User: The target is a 4'-phosphopantetheinyl transferase domain-containing protein from Eubacteriales, and the binder is a minibinder of 64 residues. These are the two sequences at the start.
Target: MKALAVIKNFTLNYAKESNMFPKERLERAKLFTDKESQKRFLIAEDLASKFTAMNFDIPVTHFSGRVGEKPYLKEYPSISVSRSYAGDNLVVVAEQDYNIGVDCEKIKDFDKNMIKYFFTQNERKYIESSESMNTAFALLWTRKESYIKCIGRGIDYPINTIDVTPTKNTGKINNIRPVFIDNDEIDSCYINSYIVEDLVISVCSECDDAFPTIKSYEGVMI
Starting binder: GITRPEATFLYEQMKDALSKSKDPARRARAEQLMKELAEASADLNAPPKVTPRLLRQIEEVLAQ

The predicted pose of the binder on its target:
Amino acid sequence: MKALAVIKNFTLNYAKESNMFPKERLERAKLFTDKESQKRFLIAEDLASKFTAMNFDIPVTHFSGRVGEKPYLKEYPSISVSRSYAGDNLVVVAEQDYNIGVDCEKIKDFDKNMIKYFFTQNERKYIESSESMNTAFALLWTRKESYIKCIGRGIDYPINTIDVTPTKNTGKINNIRPVFIDNDEIDSCYINSYIVEDLVISVCSECDDAFPTIKSYEGVMI
Amino acid sequence: GITRPEATFLYEQMKDALSKSKDPARRARAEQLMKELAEASADLNAPPKVTPRLLRQIEEVLAQ
């Protein structure tokens, strides 16, 4: 089972709780240089844990993990959780028994020189033939990031070695087929993408079972 | 602050500069700055923690 939510205005509408954050998470938040970023980090973790608890019928618990590690639920290690935020929109995904990753971005102008560094030839054709290059960029970028997060890699991953181009004929893509320099295909990851107003969301999972429809919340409802 | 696409763009530009440069000092500097950028961008769930000083140093290497 996959769970997916968009939590709109998540810092603005955050309902204050009496619960204490663990010292480890407070120390992790302090790695941000400004108070607003520290607050966003803590709120995002709290909302992600509460969403996961609600959907998997488990007690609310806290994330663990070092810098550079994917955050995880120590008491429920079989539940993969990923989150991303852009503006004041938080996206959370969770899945039992399979790795899952999510990324979201606002549709906006980008430096066109990024295309030659980020994208395969198929992806370049896709973005150049699109009615909106800004939308196509956000789509391809979030698809790549969702995959990289799903497999637990980072900025040093050679992102132009994988092809995340949406498949024709469906209006959605449910498959990713990374292209490696040594020509090995990896088809064990599946991507679905969503567009909500100006927000593009891509979810990558190791399981191709039903990707959920988007549920939207205001921060005060959780 | 810079976005994750912008951080990745700087990383890829330095990687390209490293592959094309014959100057050992520029290569060593690009390698060090790539490592620093990767550390600043290690949290995939948050914006990169790139300081103005780090950004300036990267821009200087890329301008060479």
What does this target do, and where does the binder sit?

Expert: Enzymes of this family transfer the phosphopantetheine arm of coenzyme A onto carrier proteins; the sequence here may be only one domain. The site has two neighbouring parts. One is largely aromatic and greasy: the target's Met114, Tyr117, Phe118, Phe137 and Trp141, with the acidic Glu105, Asp111 and Glu145 around them. The binder's first helix lies here, using Arg4, Pro5, Thr8, Phe9, Glu12, Gln13 and Asp16. The other part mixes greasy and basic residues: the target's Arg28, Leu31, Phe32, Tyr85, Lys149 and Arg153. The binder meets it with a loop, from Asp43 to Lys49. The target's Ile155 lies against the binder's Tyr11 and Ser41.

Both the structures and the changes in binding discussed here are a model's predictions, not observations.

User: Start on the first helix, with tyrosine in place of Gln13. The glutamine rests against the target's Tyr117. What does the swap do?

Expert: By the model, this variant is less likely to bind, so the starting design stays the reference. The new tyrosine makes only slight contact with the target's Tyr117. Elsewhere, the binder's Phe9 loses its contact with Asp111, and the binder's Lys49 comes near the target's Arg28, which has the same charge. Perhaps the bulky ring fits poorly here, since it gains so little from its aromatic neighbour.

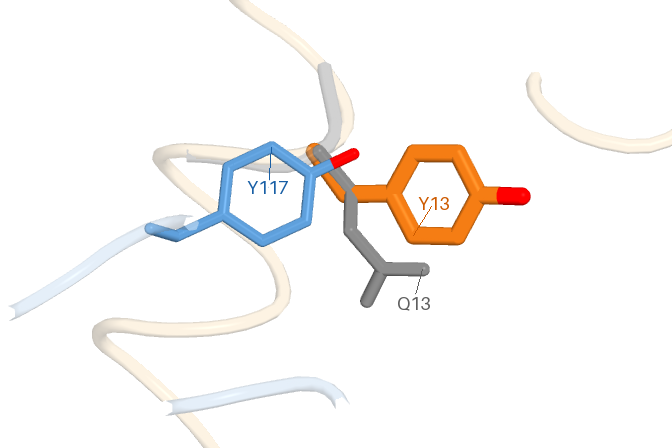
Tyrosine in place of the binder's Gln13, beside the target's Tyr117; the old side chain is gray, the new one orange and the target's residues blue. Here and below, any dashes link polar atoms that lie close in one sampled model; the text follows the consensus of the predictions, so the two can differ.

User: One turn back, what about aspartate in place of Glu12? That glutamate also lies against the target's Tyr117.

Expert: The variant is less likely to bind, by the model, and the reference is unchanged. Aspartate keeps both the negative charge and the contact with Tyr117, while the binder's Lys49 loses its contact with the target's Leu31. The charge is the same, so the shorter side chain may be what costs binding, though the contacts show no clear cause.

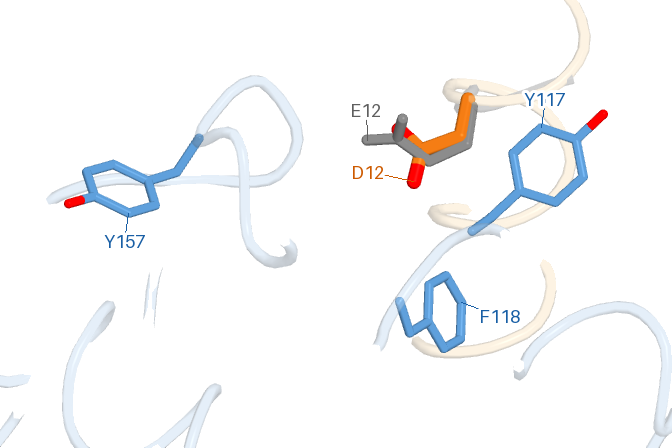
Aspartate in place of the binder's Glu12, with the target's Tyr117, Phe118 and Tyr157.

User: Now the loop: tyrosine in place of Leu44, which covers the target's Lys149 and Arg153.

Expert: The model sees no real difference: this variant is about as likely to bind, and the reference stays. Tyrosine still covers Lys149 and Arg153, and its side chain adds hydrogen bonds to the backbone of the target's Gly152 and Arg153. Meanwhile, the binder's Pro47 loses its contact with the target's Tyr85. The gain and the loss may offset each other.

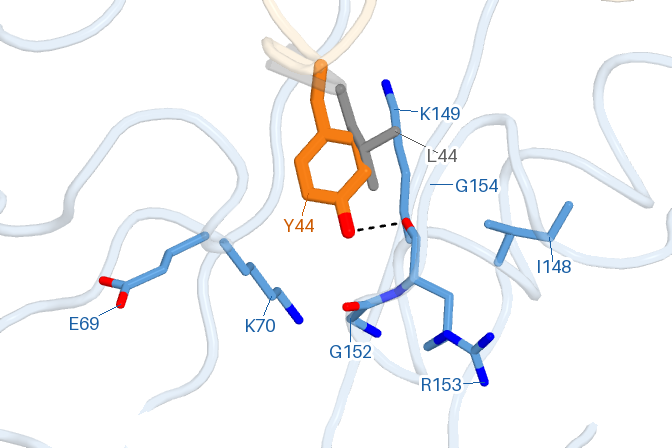
Tyrosine in place of the binder's Leu44, near the target's Lys149, Gly152 and Arg153.

User: Back on the first helix, isoleucine in place of Ala7? The alanine has only a marginal contact with the target's Ile155.

Expert: Isoleucine makes the variant less likely to bind, by the model, so the reference holds. The new side chain is larger, yet its contact with Ile155 is just as marginal. The binder's Asn45 even gains a contact with the target's Pro71 and a hydrogen bond to the backbone of Arg83. Nothing in these contacts explains the drop.

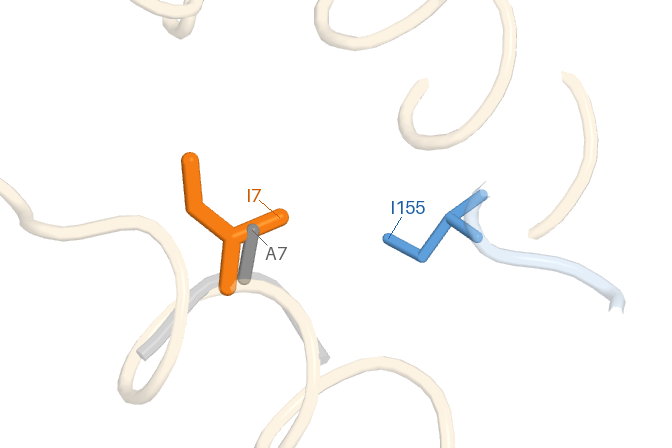
Isoleucine in place of the binder's Ala7, facing the target's Ile155.

User: Next, lysine in place of Phe9. The phenylalanine sits among the target's Asp111, Asn113, Met114, Tyr117 and Phe118.

Expert: By the model, this variant is much less likely to bind; the reference is kept. Lysine does form a salt bridge with Asp111 and still touches Met114 and Phe118, but the contacts with Asn113 and Tyr117 go. The binder's Asp16 also loses its hydrogen bond and its contact with Tyr117. A charged chain is probably a poor stand-in for a greasy ring among these aromatic and nonpolar residues, even with an acid in reach.

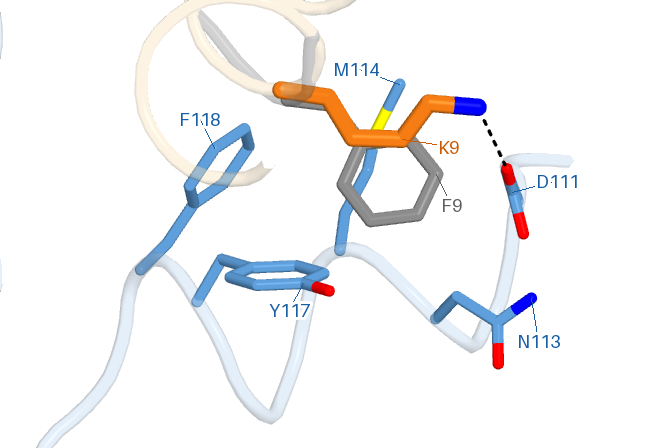
Lysine in place of the binder's Phe9, among the target's Asp111, Asn113, Met114, Tyr117 and Phe118.

User: And asparagine in place of Asp43, the loop residue that forms a salt bridge with the target's Arg28?

Expert: That variant is much less likely to bind, by the model, and the reference stays put. Asparagine is almost the same size but has no charge. The salt bridge disappears, leaving only faint contact with the target's Arg28, Phe32 and Phe41, and the binder's Asp16 loses its hydrogen bond to Tyr117. The likely reason is the lost negative charge opposite an arginine.

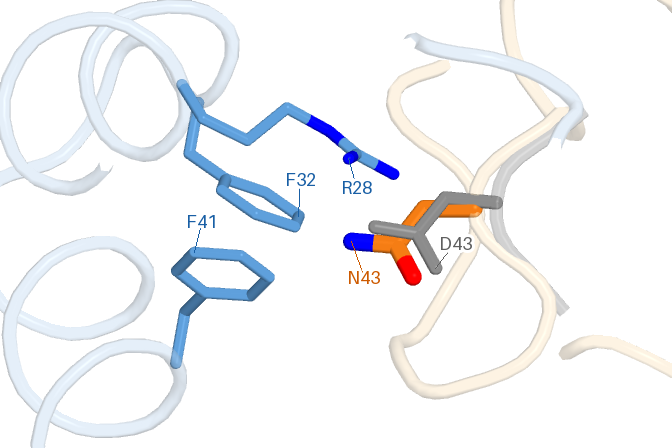
Asparagine in place of the binder's Asp43, near the target's Arg28, Phe32 and Phe41.

User: Just before it, at the end of the second helix, try phenylalanine in place of Ala42. The alanine only grazes the target's Val67 and Gly68.

Expert: The model rates this variant less likely to bind, so the reference does not change. Phenylalanine makes fuller contact, reaching the target's Leu31 and Val67. On paper that looks like a gain, and the contacts do not say why it fails to help.

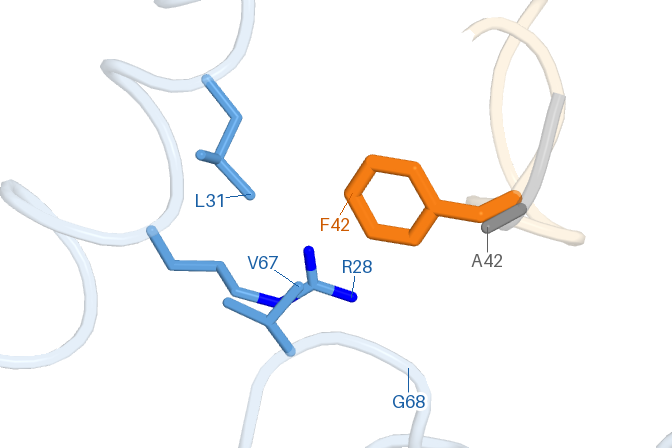
Phenylalanine in place of the binder's Ala42, with the target's Arg28, Leu31, Val67 and Gly68.

User: What about glutamate in place of Asp16, which hydrogen-bonds to the target's Tyr117 and rests against it?

Expert: This variant is about as likely to bind, by the model, and the reference remains. Glutamate keeps the contact and the hydrogen bond with Tyr117, and adds a salt bridge with the target's Lys116. The extra salt bridge brings no predicted benefit, perhaps because charged groups give up favourable contact with water to pair.

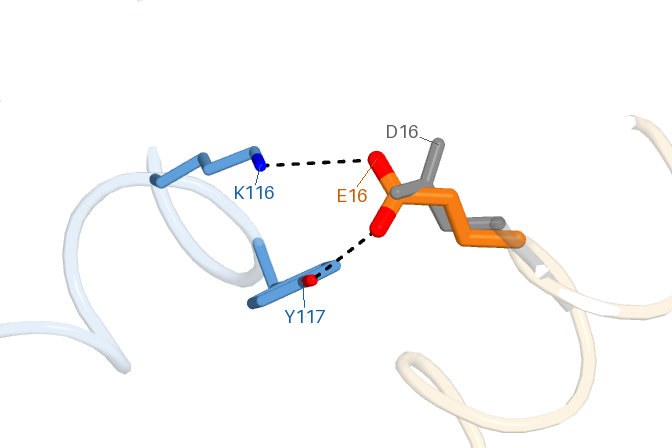
Glutamate in place of the binder's Asp16, near the target's Lys116 and Tyr117.

User: Return to Leu44, now with glutamate in its place. The leucine covers the target's Lys149 and Arg153, both basic.

Expert: Again the model finds little to separate the two: the variant is about as likely to bind, and the reference stays. Glutamate still lies against Lys149 but loses Arg153, and no salt bridge forms with either. Other contacts thin out too: Asp16 loses its hydrogen bond to Tyr117, Pro47 its contact with Tyr85, and Lys49 its contact with Leu31. An acid suits the basic surroundings in principle, which may help offset those losses.

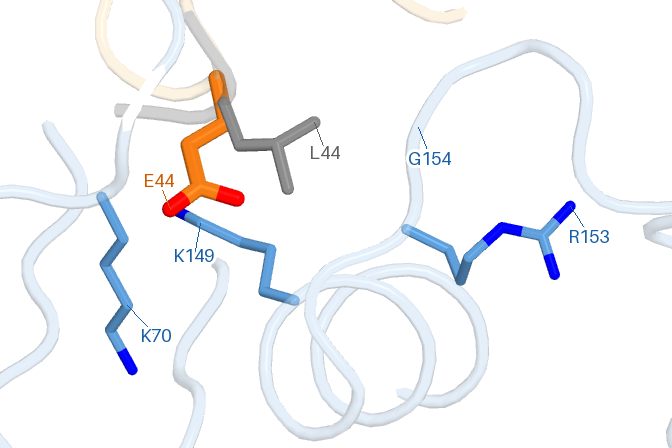
Glutamate in place of the binder's Leu44, near the target's Lys70, Lys149, Arg153 and Gly154.

User: Ala42 once more, this time with arginine in its place, where the alanine grazes Val67 and Gly68?

Expert: Arginine leaves the variant about as likely to bind, by the model, so the reference carries on. The new side chain lies against the target's Gly68, and the binder's Leu44 gains a contact with Gly154. Since this long side chain is tolerated where phenylalanine is not, size alone is unlikely to be the problem here.

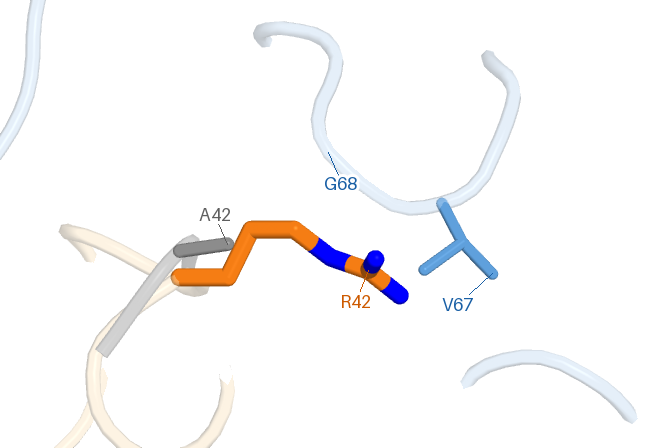
Arginine in place of the binder's Ala42, beside the target's Val67 and Gly68.

User: And methionine in place of Gln13, the residue against the target's Tyr117?

Expert: The variant is about as likely to bind, by the model, and the reference is unchanged. Methionine holds the contact with Tyr117 that tyrosine largely gave up, although Asp16 loses its hydrogen bond to that same target residue. A slim, flexible chain seems to fit here whether it is polar or not.

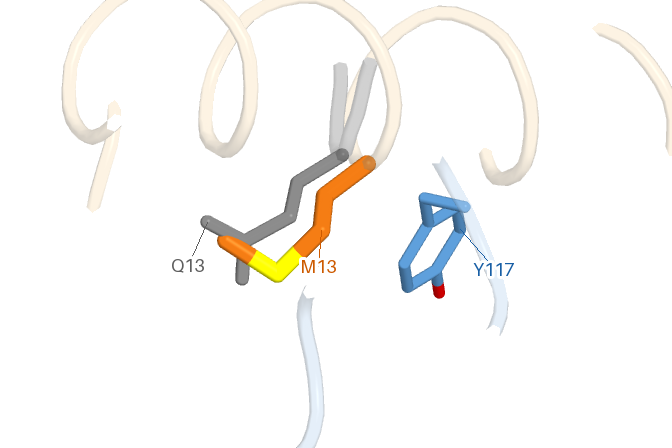
Methionine in place of the binder's Gln13, against the target's Tyr117.

User: In the loop, methionine in place of Ala46, which touches the target's Phe32?

Expert: No clear change: the variant is about as likely to bind, by the model, and the reference stays. Methionine keeps the contact with Phe32, but the binder's Asn45 loses its contact with Arg83, and Lys49 its contact with Leu31. The larger greasy side chain gains no new partner, which may be why it brings no advantage.

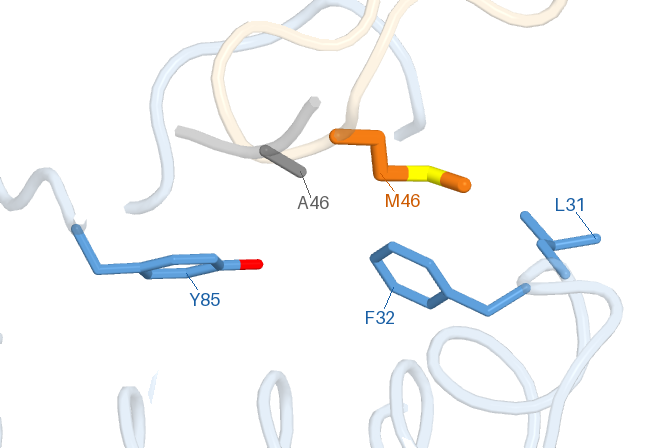
Methionine in place of the binder's Ala46, near the target's Leu31, Phe32 and Tyr85.

User: On the first helix, isoleucine in place of Thr8. The threonine sits against the target's Phe118 and Trp141.

Expert: The model makes this variant much less likely to bind, and the reference is kept. Isoleucine retains both aromatic contacts and adds one with the target's Ile155, so the contact list looks better, not worse. Isoleucine is a little larger and lacks threonine's hydroxyl, but the contacts do not show which difference matters, if either does.

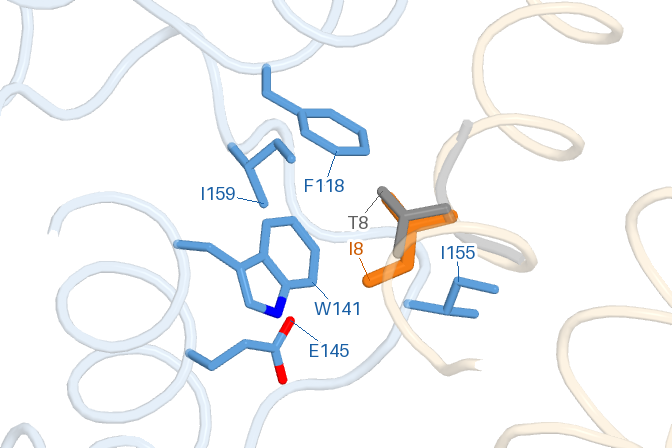
Isoleucine in place of the binder's Thr8, with the target's Phe118, Trp141, Glu145, Ile155 and Ile159.

User: Now tryptophan in place of Phe9, still among Asp111, Asn113, Met114, Tyr117 and Phe118. Does a bigger ring serve as well?

Expert: By the model, no: the variant is much less likely to bind, and the reference stands. Tryptophan touches all five of those target residues, yet Asp16 loses its hydrogen bond to Tyr117. The space probably suits a ring of phenylalanine's size better than a larger one.

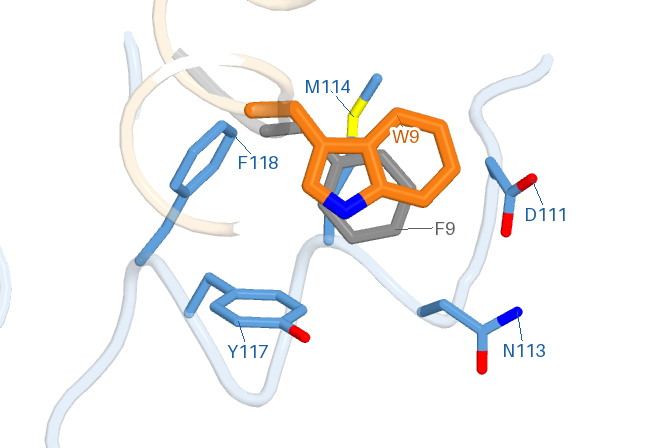
Tryptophan in place of the binder's Phe9, among the target's Asp111, Asn113, Met114, Tyr117 and Phe118.

User: At the far end of the loop, proline in place of Lys49, which lies against the target's Leu31 and Phe32?

Expert: This variant is more likely to bind, by the model, and becomes the new reference, so Pro49 is carried forward. Proline keeps the contacts with Leu31 and Phe32. Nearby, the binder's Asp43 gains a salt bridge with the target's Arg25 and closer contact with Arg28, and Leu44 gains Gly154, while Ala46 loses Phe32. One plausible reason is that the swap removes a positive charge from a spot close to the target's own arginines.

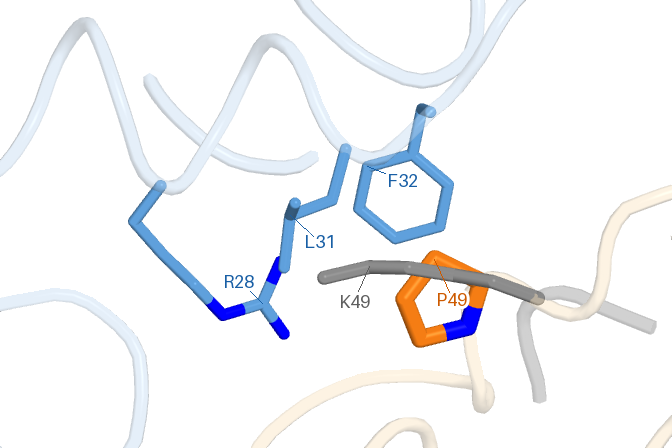
Proline in place of the binder's Lys49, near the target's Arg28, Leu31 and Phe32.

User: With Pro49 in place, take arginine in place of Pro5. In the new reference, that proline touches the target's Glu105, Phe137 and Trp141.

Expert: The variant is about as likely to bind, by the model, so the reference with Pro49 stays. Arginine forms a salt bridge with Glu105 and adds contacts with Met114 and Phe118, but it also comes close to the target's Lys108. In the loop, Leu44 loses Gly154 and Ala46 loses Tyr85. Repulsion from Lys108 may cancel part of what the salt bridge offers.

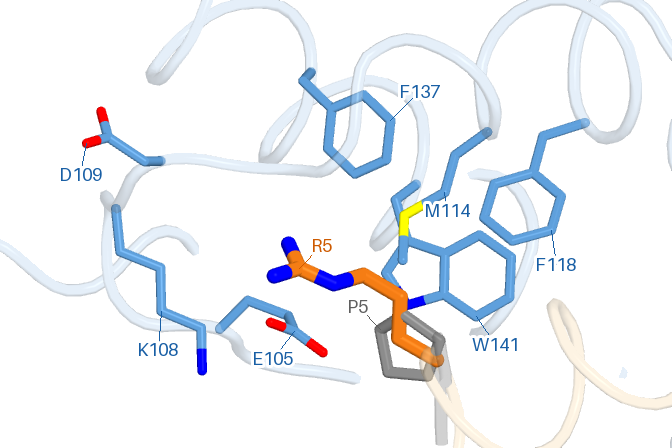
Arginine in place of the binder's Pro5, near the target's Glu105, Lys108, Met114, Phe118, Phe137 and Trp141.

User: And methionine in place of Pro5, starting from the same contacts?

Expert: Methionine makes the variant more likely to bind, by the model, and it replaces the reference. The new side chain keeps Glu105, Phe137 and Trp141 and adds Met114 and Phe118. The loop loses the same two contacts as with arginine. A long, uncharged, greasy side chain probably suits this mostly nonpolar surface, without bringing a positive charge near Lys108.

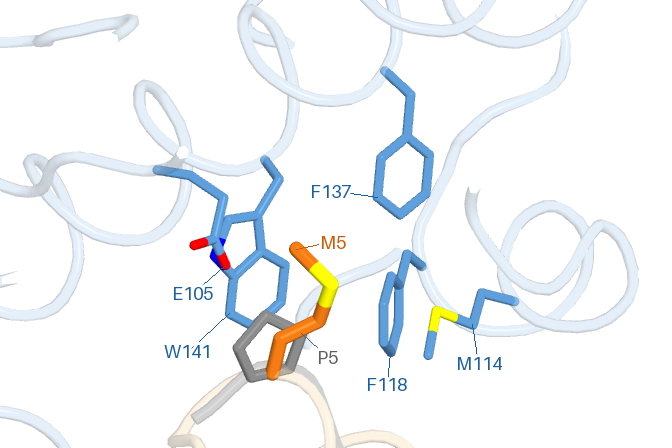
Methionine in place of the binder's Pro5, against the target's Glu105, Met114, Phe118, Phe137 and Trp141.

User: Which design does that leave as the best overall?

Expert: The one with both Met5 and Pro49, which the model rates more likely to bind than the starting design.
Best design: GITRMEATFLYEQMKDALSKSKDPARRARAEQLMKELAEASADLNAPPPVTPRLLRQIEEVLAQ

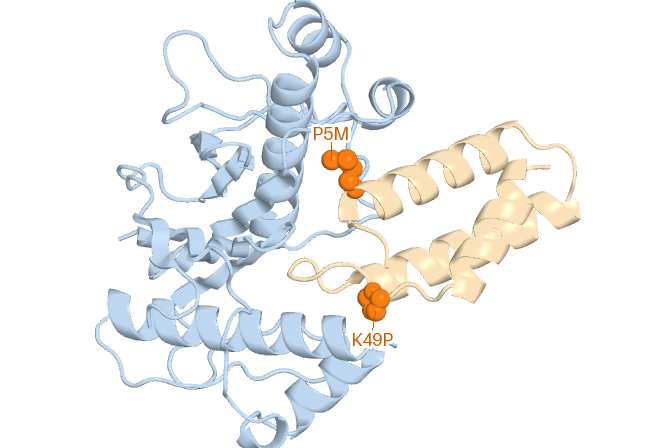
The whole complex, with the target in pale blue, the binder in pale orange and the side chains that differ from the start, Met5 and Pro49, as orange spheres.

User: So what does this target want from a binder?

Expert: The predictions favor a greasy first helix against the aromatic part of the site. Position 9 carries much of it and wants phenylalanine: both a charged lysine and a larger tryptophan cost a great deal. Position 5 favors methionine, with proline and arginine about level behind it. Position 8 is best left as threonine, though the reason is unclear.

Around the target's Tyr117, glutamate is preferred to aspartate at position 12, either acid serves at 16, and glutamine or methionine suits 13 better than tyrosine.

In the loop, position 43 wants a negative charge facing the target's Arg28, and position 49 favors proline over lysine. Positions 44 and 46 are forgiving: leucine, tyrosine and glutamate come out level at the first, alanine and methionine at the second. At the edges, avoid isoleucine at 7 and phenylalanine at 42, where alanine or arginine does equally well.

Arg4 forms a salt bridge with the target's Glu145, but no swap tests its worth. Extra contacts are also a weak guide by themselves: isoleucine at 8 and phenylalanine at 42 both gain them and are still predicted to bind less well. Charge, size and fit at each position deserve as much attention.